Designing a nanobody against an AraC-type DNA-binding domain

A phenylalanine marks this site, sitting just after a proline in a short loop between two helices. The target is an AraC-type DNA-binding domain protein from Eubacteriales, and the binder is a nanobody, numbered sequentially along its chain rather than by an antibody scheme.

Target sequence: MMMYDDFIRRVHKHRTNPNLSMQIQKCVDYIEMNLDKKIVAEDLAALVGYTEYYLTHKFKEETGLSVTNYVKFAKVERAKVLLKSTPFSVREISEQLGFSTRNYFSAVFQQVTGKTPMEFRET

Starting nanobody: QVQLQESGGGLVQPGGSLRLSCAASGSISDVYSMGWYRQAPGKQREPVAISILGLPIQYAEPVKGRFTISRDNAQNKVYLQMNSLKPEDTAVYYCWLKRLGSRDFSWGQGTQVTVSS

The two are predicted to dock like this:
């Protein structure tokens, strides 16, 4: 019988884009680990030893998204997980993801997904 | 239906440590997500630590580096190790968990942690 810890490890998948350079992959990993914070291009540039100018161009070239939009979409994807996997209220989720207000979070979530957070939780 | 009971709270001096336990009435080997909340008097409850299958463990910013969530499947327990405690950590702490495939959450009744000199 599979132990739960073994099941967790086998379900865990490395979600890397195989076309990303090492530096941009580090930025993506940093974003995913720090979604509770405000993330700006300056921080990512410092992380990988780039100028901010070079980072923003390279990031968009490789990911297809600005840093700002990538962070927004990553936060929304994490919100989907929190809505399904935790008992957190919409307000608590907005705070966990570093949004200034619950209303702004809900608006962004609906803009990206087409559903309010509460509608999404019920699916 | 799993029942949860927290223990390990108490009075501790600043800088001290406590280990909270959350005993489950059945197996926790199929837990999908688990975590701890806290609520201080007169404040809204806040998440402390969150573990979800397939994701990095997340901690609230005030407790990062000081608190650690873990579990012991053989004993059916979830833990919160709390080091370098501060007066602002004073609260009732609640555990919760969700089994794989379930829509329902199980909650504990809470344990009081008081940090004062």
């Amino acid at each position: 019988m599979m132990m739960y810890d073994d099941f967790i490890r086998r379900v865990h998948k490395h979600r890397t884009n195989p076309n990303l350079s090492m530096q941009i992959q580090k930025c993506v990993d940093y974003i995913e680990m720090n979604l509770d914070k405000k993330i700006v291009a300056e921080d990512l540039a410092a992380l990988v030893g780039y100028t901010e100018y070079y980072l923003t161009h390279k990031f968009k070239e490789e990911t297809g998204l600005s840093v700002t939009n990538y962070v927004k979409f990553a936060k929304v994807e994490r919100a989907k997980v929190l809505l399904k996997s935790t008992p957190f209220s919409v307000r608590e989720i907005s705070e966990q993801l570093g949004f200034s207000t619950r209303n702004y979070f809900s608006a962004v979530f609906q803009q990206v997904t087409g559903k309010t957070p509460m509608e999404f939780r019920e699916t | 239906q799993v029942q949860l009971q927290e223990s390990g709270g108490g009075l501790v001096q600043p800088g001290g440590s406590l280990r909270l336990s959350c005993a489950a009435s059945g197996s926790i080997s199929d837990v999908y997500s688990m975590g701890w909340y806290r609520q201080a008097p007169g404040k809204q409850r806040e998440p402390v630590a969150i573990s979800i299958l397939g994701l990095p463990i997340q901690y609230a910013e005030p407790v990062k580096g000081r608190f650690t969530i873990s579990r012991d499947n053989a004993q059916n327990k979830v833990y919160l190790q709390m080091n370098s405690l501060k007066p602002e950590d004073t609260a009732v702490y609640y555990c919760w968990l969700k089994r794989l495939g379930s829509r329902d959450f199980s909650w504990g009744q809470g344990t009081q942690v008081t940090v004062s000199s």

The structures are all computed, as is every verdict on whether binding rises, falls or holds; nothing here is measured.

In the starting model, the target's Thr86, Pro87 and Phe88 lie against the nanobody's framework, CDR2 and CDR3. The preceding target helix presents Arg78 and Val81 to CDR2 and ends at Ser85, which both CDR1 and CDR2 reach. The following helix offers Arg91 and Glu92 to polar framework residues. Each design is built on the best one so far, the parent, and compared with it. Substitutions are always in the nanobody.

1. D30E and V31P change neighboring CDR1 residues, neither of which has a lasting contact with the target. Computed binding goes down, and the parent stays. The variant has no reliable docked arrangement. Proline restricts the backbone and might disturb the nearby nanobody residues that engage the target's Ser85, but the two substitutions cannot be judged separately.

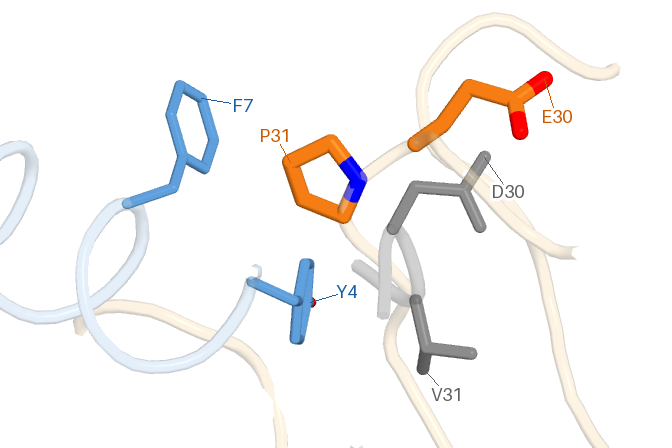
D30E and V31P are overlaid on the earlier design's pose near target Tyr4 and Phe7, with old side chains gray, new ones orange and target residues blue. Each close-up shows one of several predicted models, with close polar atoms joined by dashes; the discussion ignores those that don't recur across predictions.

2. S33V replaces a CDR1 serine that rests against the target's Ser85 and hydrogen-bonds to its backbone. The substitution is predicted to destabilize the complex and is dropped. The model cannot place this nanobody with confidence. Valine has no hydroxyl to offer, and its branched side chain may be too bulky so close to the target's main chain.

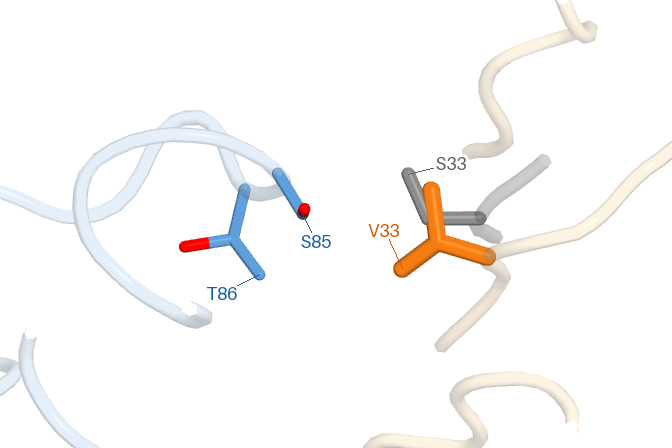
S33V is shown with target Ser85 and Thr86.

3. F105N alters the CDR3 phenylalanine that lies across the target's Ser85, Thr86 and Pro87. This design underperforms in silico, so phenylalanine stays. No convincing binding geometry emerges. Aromatic rings stack well against proline, and a small polar amide probably cannot replace that broad nonpolar face.

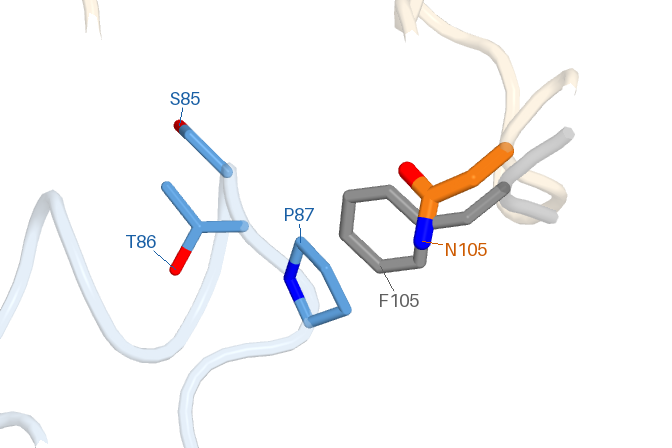
F105N is shown with target Ser85, Thr86 and Pro87.

4. L53R puts arginine in place of a CDR2 leucine that makes no persistent contact with the target. Computed binding goes up sharply, and this design becomes the parent. The arginine finds no stable partner either, so the contacts do not explain the gain. Trading an unengaged hydrophobic side chain for a charged one may favor a suitable loop conformation, but that is conjecture.

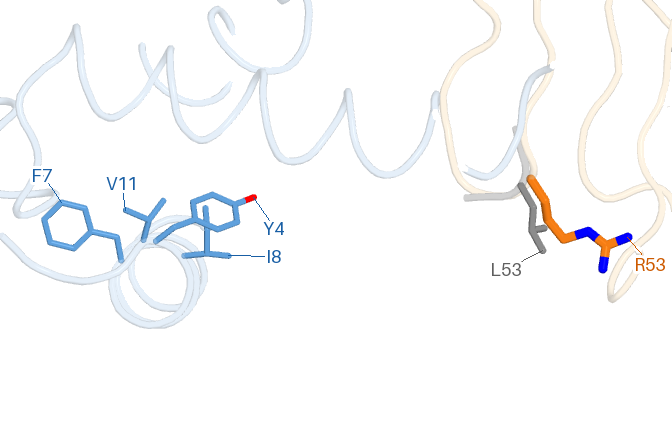
L53R is shown with target Tyr4, Phe7, Ile8 and Val11.

5. Y32H and R99K come together. In the parent, Tyr32 of CDR1 leans on the target's Ser85 without the hydrogen bond seen in the starting model, while Arg99 of CDR3 has no regular partner. The pair is predicted to stabilize the complex, and both are carried forward. His32 keeps the contact with Ser85 and hydrogen-bonds to it, while Lys99 remains unengaged. The shorter imidazole may be better placed for that bond, although neither substitution is tested alone.

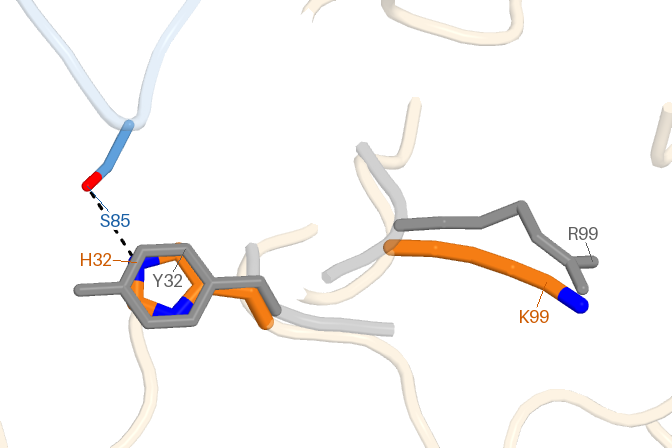
Y32H and R99K are shown with target Ser85.

6. S33T revisits the serine bonded to the backbone of target Ser85, and P56E replaces a CDR2 proline that touches the target's Met33. The design underperforms badly in silico and is set aside. Its placement on the target is uncertain. Threonine keeps a hydroxyl but branches like the valine tried earlier, which would fit a shortage of room at position 33. Glutamate, however, is a poor partner for methionine and could equally be responsible.

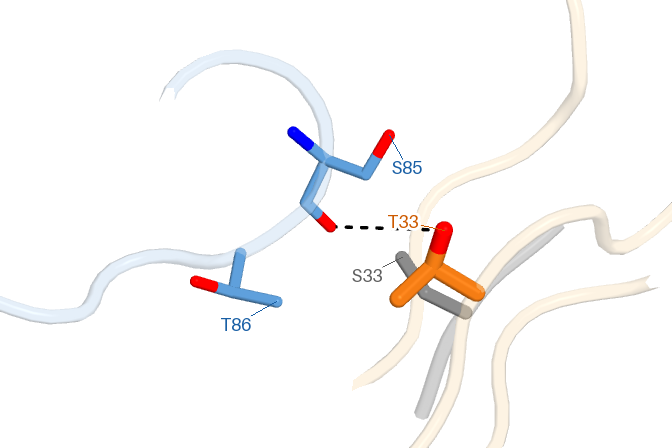
S33T is shown with target Ser85 and Thr86.

7. F105W enlarges the CDR3 ring that covers target residues Ser85 through Pro87. Computed binding falls steeply, and the parent is unchanged. Tryptophan reaches only Pro87. Elsewhere, the nanobody's Tyr37 loses both its hydrogen bond and its packing with target Glu92, and its Ile52 leaves target Thr86, while its Pro47 picks up target Gln96. The indole seems too large for this spot, shifting the nanobody at the expense of distant contacts.

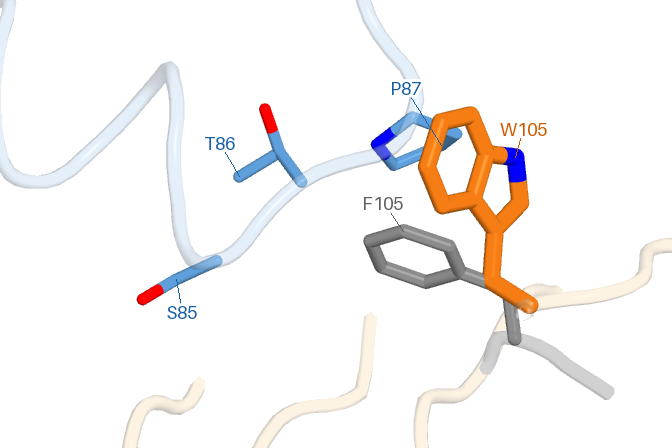
F105W is shown with target Ser85, Thr86 and Pro87.

8. F105E puts an acid where the same phenylalanine meets the target's Ser85, Thr86 and Pro87. It is predicted to destabilize the complex severely and is not kept. The modelling settles on no dependable arrangement. A carboxylate here would probably have to shed water against an uncharged stretch of the target, with no salt bridge to repay the cost.

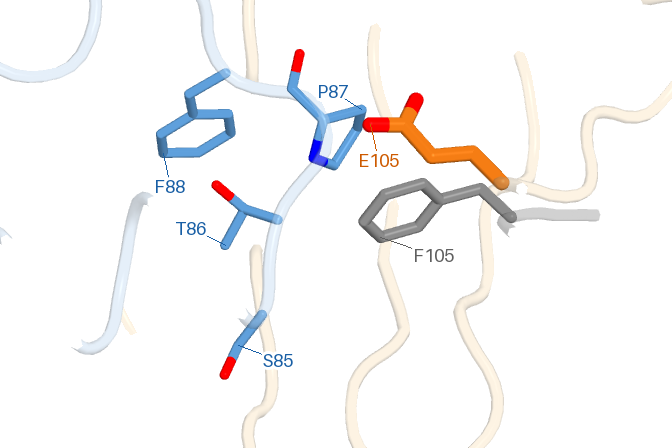
F105E is overlaid on the earlier design's pose, with target Ser85, Thr86, Pro87 and Phe88.

9. I50L and L55I swap isomers in CDR2, where Ile50 touches the target's Phe88 and Leu55 lies along its Arg78. The result outperforms the parent in silico and takes its place. Leu50 now reaches Thr86 as well as Phe88, and Ile55 adds Val81 to Arg78. The nanobody's His32 no longer nestles against target Ser85, though its hydrogen bond survives. With size and hydrophobicity unchanged, the gain probably reflects a better match of shape, from one position or both.

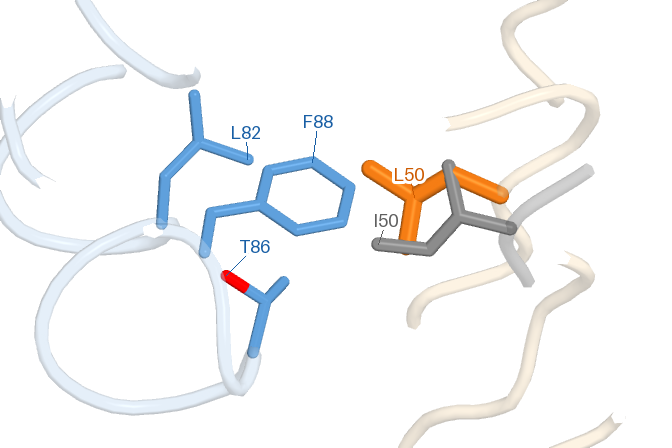
I50L is shown with target Leu82, Thr86 and Phe88.

10. P56G removes the CDR2 proline ring that rests on the target's Met33. Computed binding drops, and proline is retained. Glycine makes no lasting contact, and although the nanobody's His32 settles back against target Ser85, that does not compensate. Proline likely provides both a small nonpolar surface for the methionine and stiffness for the loop.

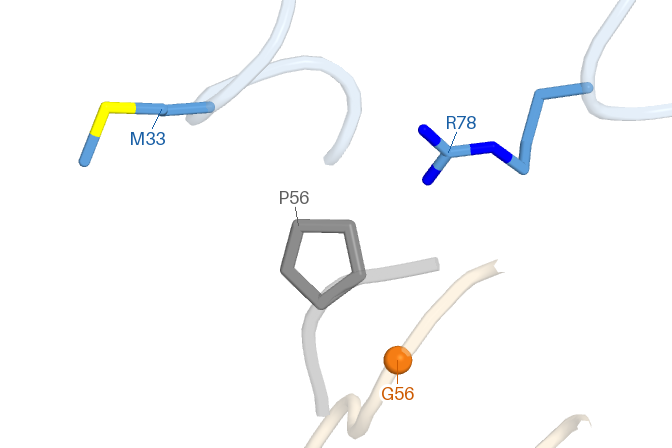
P56G is shown with target Met33 and Arg78.

11. I52Q and F105Y add polarity on either side of the site. The nanobody's Ile52 touches target Val81, Ser85 and Thr86, and its Phe105 covers Ser85 through Pro87. Together the substitutions are predicted to destabilize the complex greatly, and both are discarded. Gln52 hydrogen-bonds to Ser85 but gives up the isoleucine's packing. Tyr105 keeps the ring's contacts and adds a hydrogen bond to the Thr86 backbone. Meanwhile, the nanobody loses the His32 hydrogen bond and Ser33 packing at target Ser85, along with a bond from its Arg45 to the target's Pro87 backbone. The new polar contacts apparently do not repay these losses, though the blame cannot be assigned to either substitution.

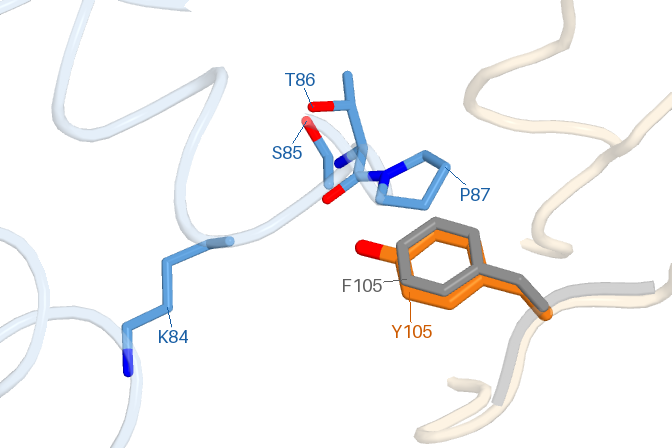
F105Y is shown with target Lys84, Ser85, Thr86 and Pro87.

12. L50P changes the CDR2 leucine that spans the target's Thr86 and Phe88. The design underperforms in silico, leaving the parent in place. Proline still touches Phe88, and the nanobody's Trp96 gains a contact with that ring, but position 50 no longer meets Thr86. Shorter reach is a likely cause, and proline may also strain the local backbone.

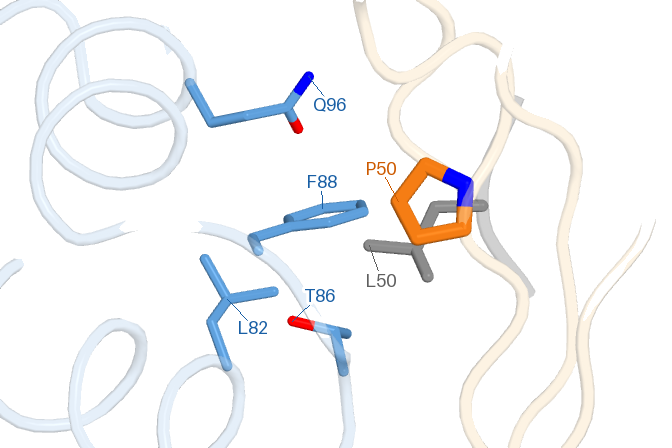
L50P is shown with target Leu82, Thr86, Phe88 and Gln96.

13. I55H replaces the CDR2 isoleucine lying against target Arg78 and Val81, while R103S shortens a CDR3 residue with no consistent target contact. Computed binding is essentially unchanged, and the parent is kept. His55 holds Val81 but not Arg78, Ser103 stays unengaged, and the nanobody's His32 regains its packing with target Ser85. Both positions seem fairly tolerant, unless opposing effects cancel.

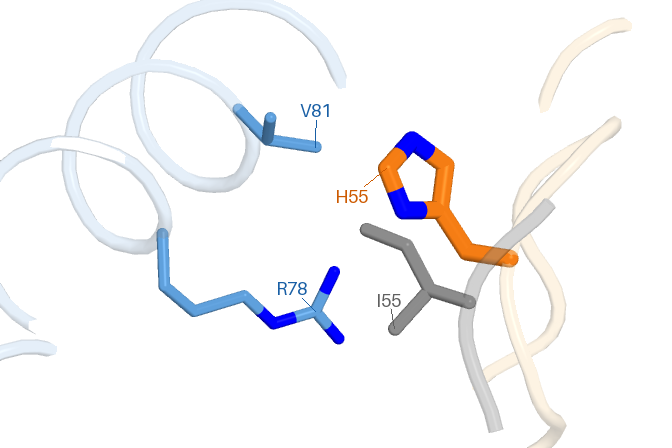
I55H is shown with target Arg78 and Val81.

14. L50I returns the leucine that contacts target Thr86 and Phe88 to the starting isoleucine, with Ile55 left in place. The reversal is predicted to destabilize the complex, so leucine stays. Isoleucine touches Phe88 alone, as proline did. This isolates a contribution from Leu50, whose branch lies farther from the backbone and probably lets it bridge both target residues.

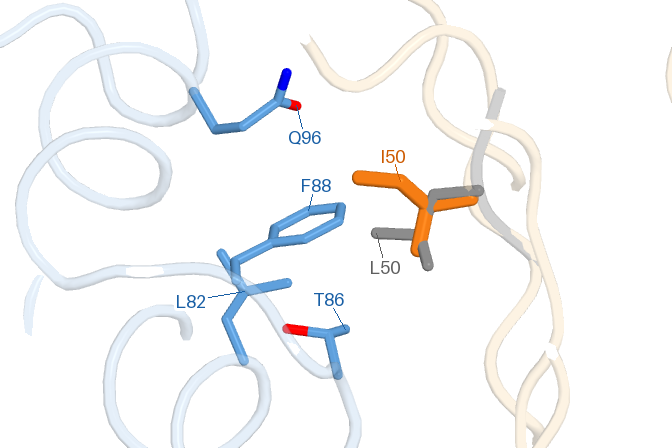
L50I is shown with target Leu82, Thr86, Phe88 and Gln96.

15. I52P alters the CDR2 isoleucine seated against the target's Val81, Ser85 and Thr86. Computed binding goes down a long way, and the substitution is rejected. No trustworthy docking is found. Proline probably cannot fill the space at the end of the target helix and may bend CDR2 as well. Like the design containing glutamine here, it suggests a need for a full-sized aliphatic side chain.

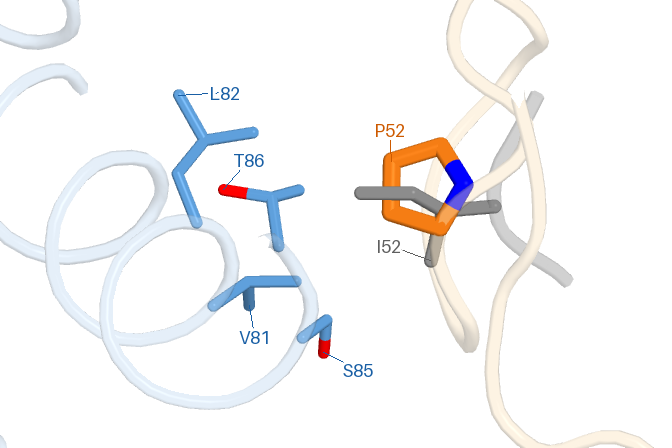
I52P is shown with target Val81, Leu82, Ser85 and Thr86.

16. F105M offers a flexible nonpolar chain in place of the ring over target Ser85, Thr86 and Pro87. It underperforms in silico, and the parent stands. Methionine keeps Thr86 and Pro87 but misses Ser85. Hydrophobicity alone seems insufficient: taken with the other variants here, the result points to a flat, uncharged ring of phenylalanine's size.

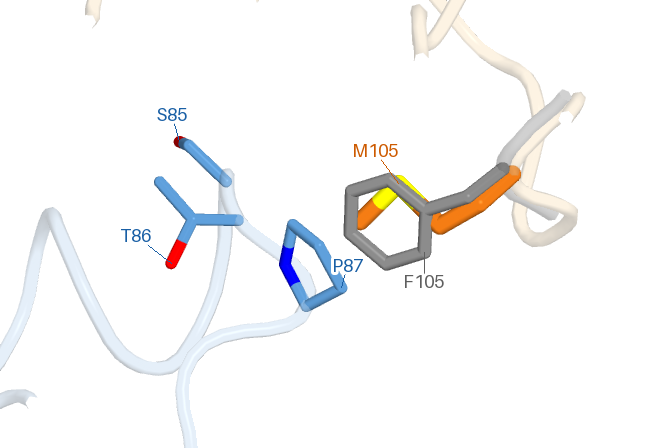
F105M is shown with target Ser85, Thr86 and Pro87.

The best design overall comes from design 9 and carries Y32H, I50L, L53R, L55I and R99K. It far outperforms the starting nanobody in silico, although its predicted interface is only moderately confident.

Final nanobody: QVQLQESGGGLVQPGGSLRLSCAASGSISDVHSMGWYRQAPGKQREPVALSIRGIPIQYAEPVKGRFTISRDNAQNKVYLQMNSLKPEDTAVYYCWLKKLGSRDFSWGQGTQVTVSS

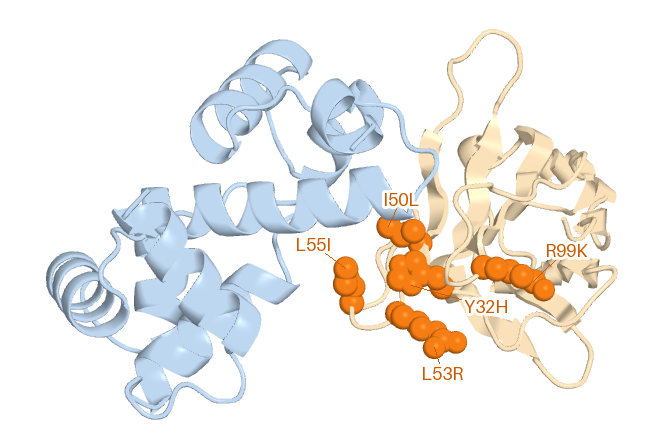
The whole final complex is shown with the target pale blue, the nanobody pale orange and the side chains that differ from the start as orange spheres.

The predictions favor a binder that closely covers the target's Ser85 through Phe88 with well-shaped nonpolar side chains. In the nanobody, that means phenylalanine at 105 over the target's Pro87, leucine at 50 bridging Thr86 and Phe88, and isoleucine at 52 against Val81, Ser85 and Thr86. Proline at 56 suits the target's Met33, while position 55 appears more forgiving. At the target's Ser85, the models favor a small serine at nanobody position 33 for the backbone hydrogen bond. The best design also has histidine at 32, introduced together with lysine at 99, and arginine at 53, whose large predicted benefit remains unexplained.

The nanobody's Tyr37, Gln44 and Arg45 meet the target's Arg91 and Glu92 with polar contacts, its Lys64 pairs with target Asp36, and its Pro47, Trp96 and Trp107 line the target loop. None of these is varied, so their importance is inferred from the structure alone. The predictions argue against branching at nanobody position 33, proline at 50 or 52, glycine at 56, and larger, polar or charged replacements at 105. They also discourage trading established packing for new hydrogen bonds.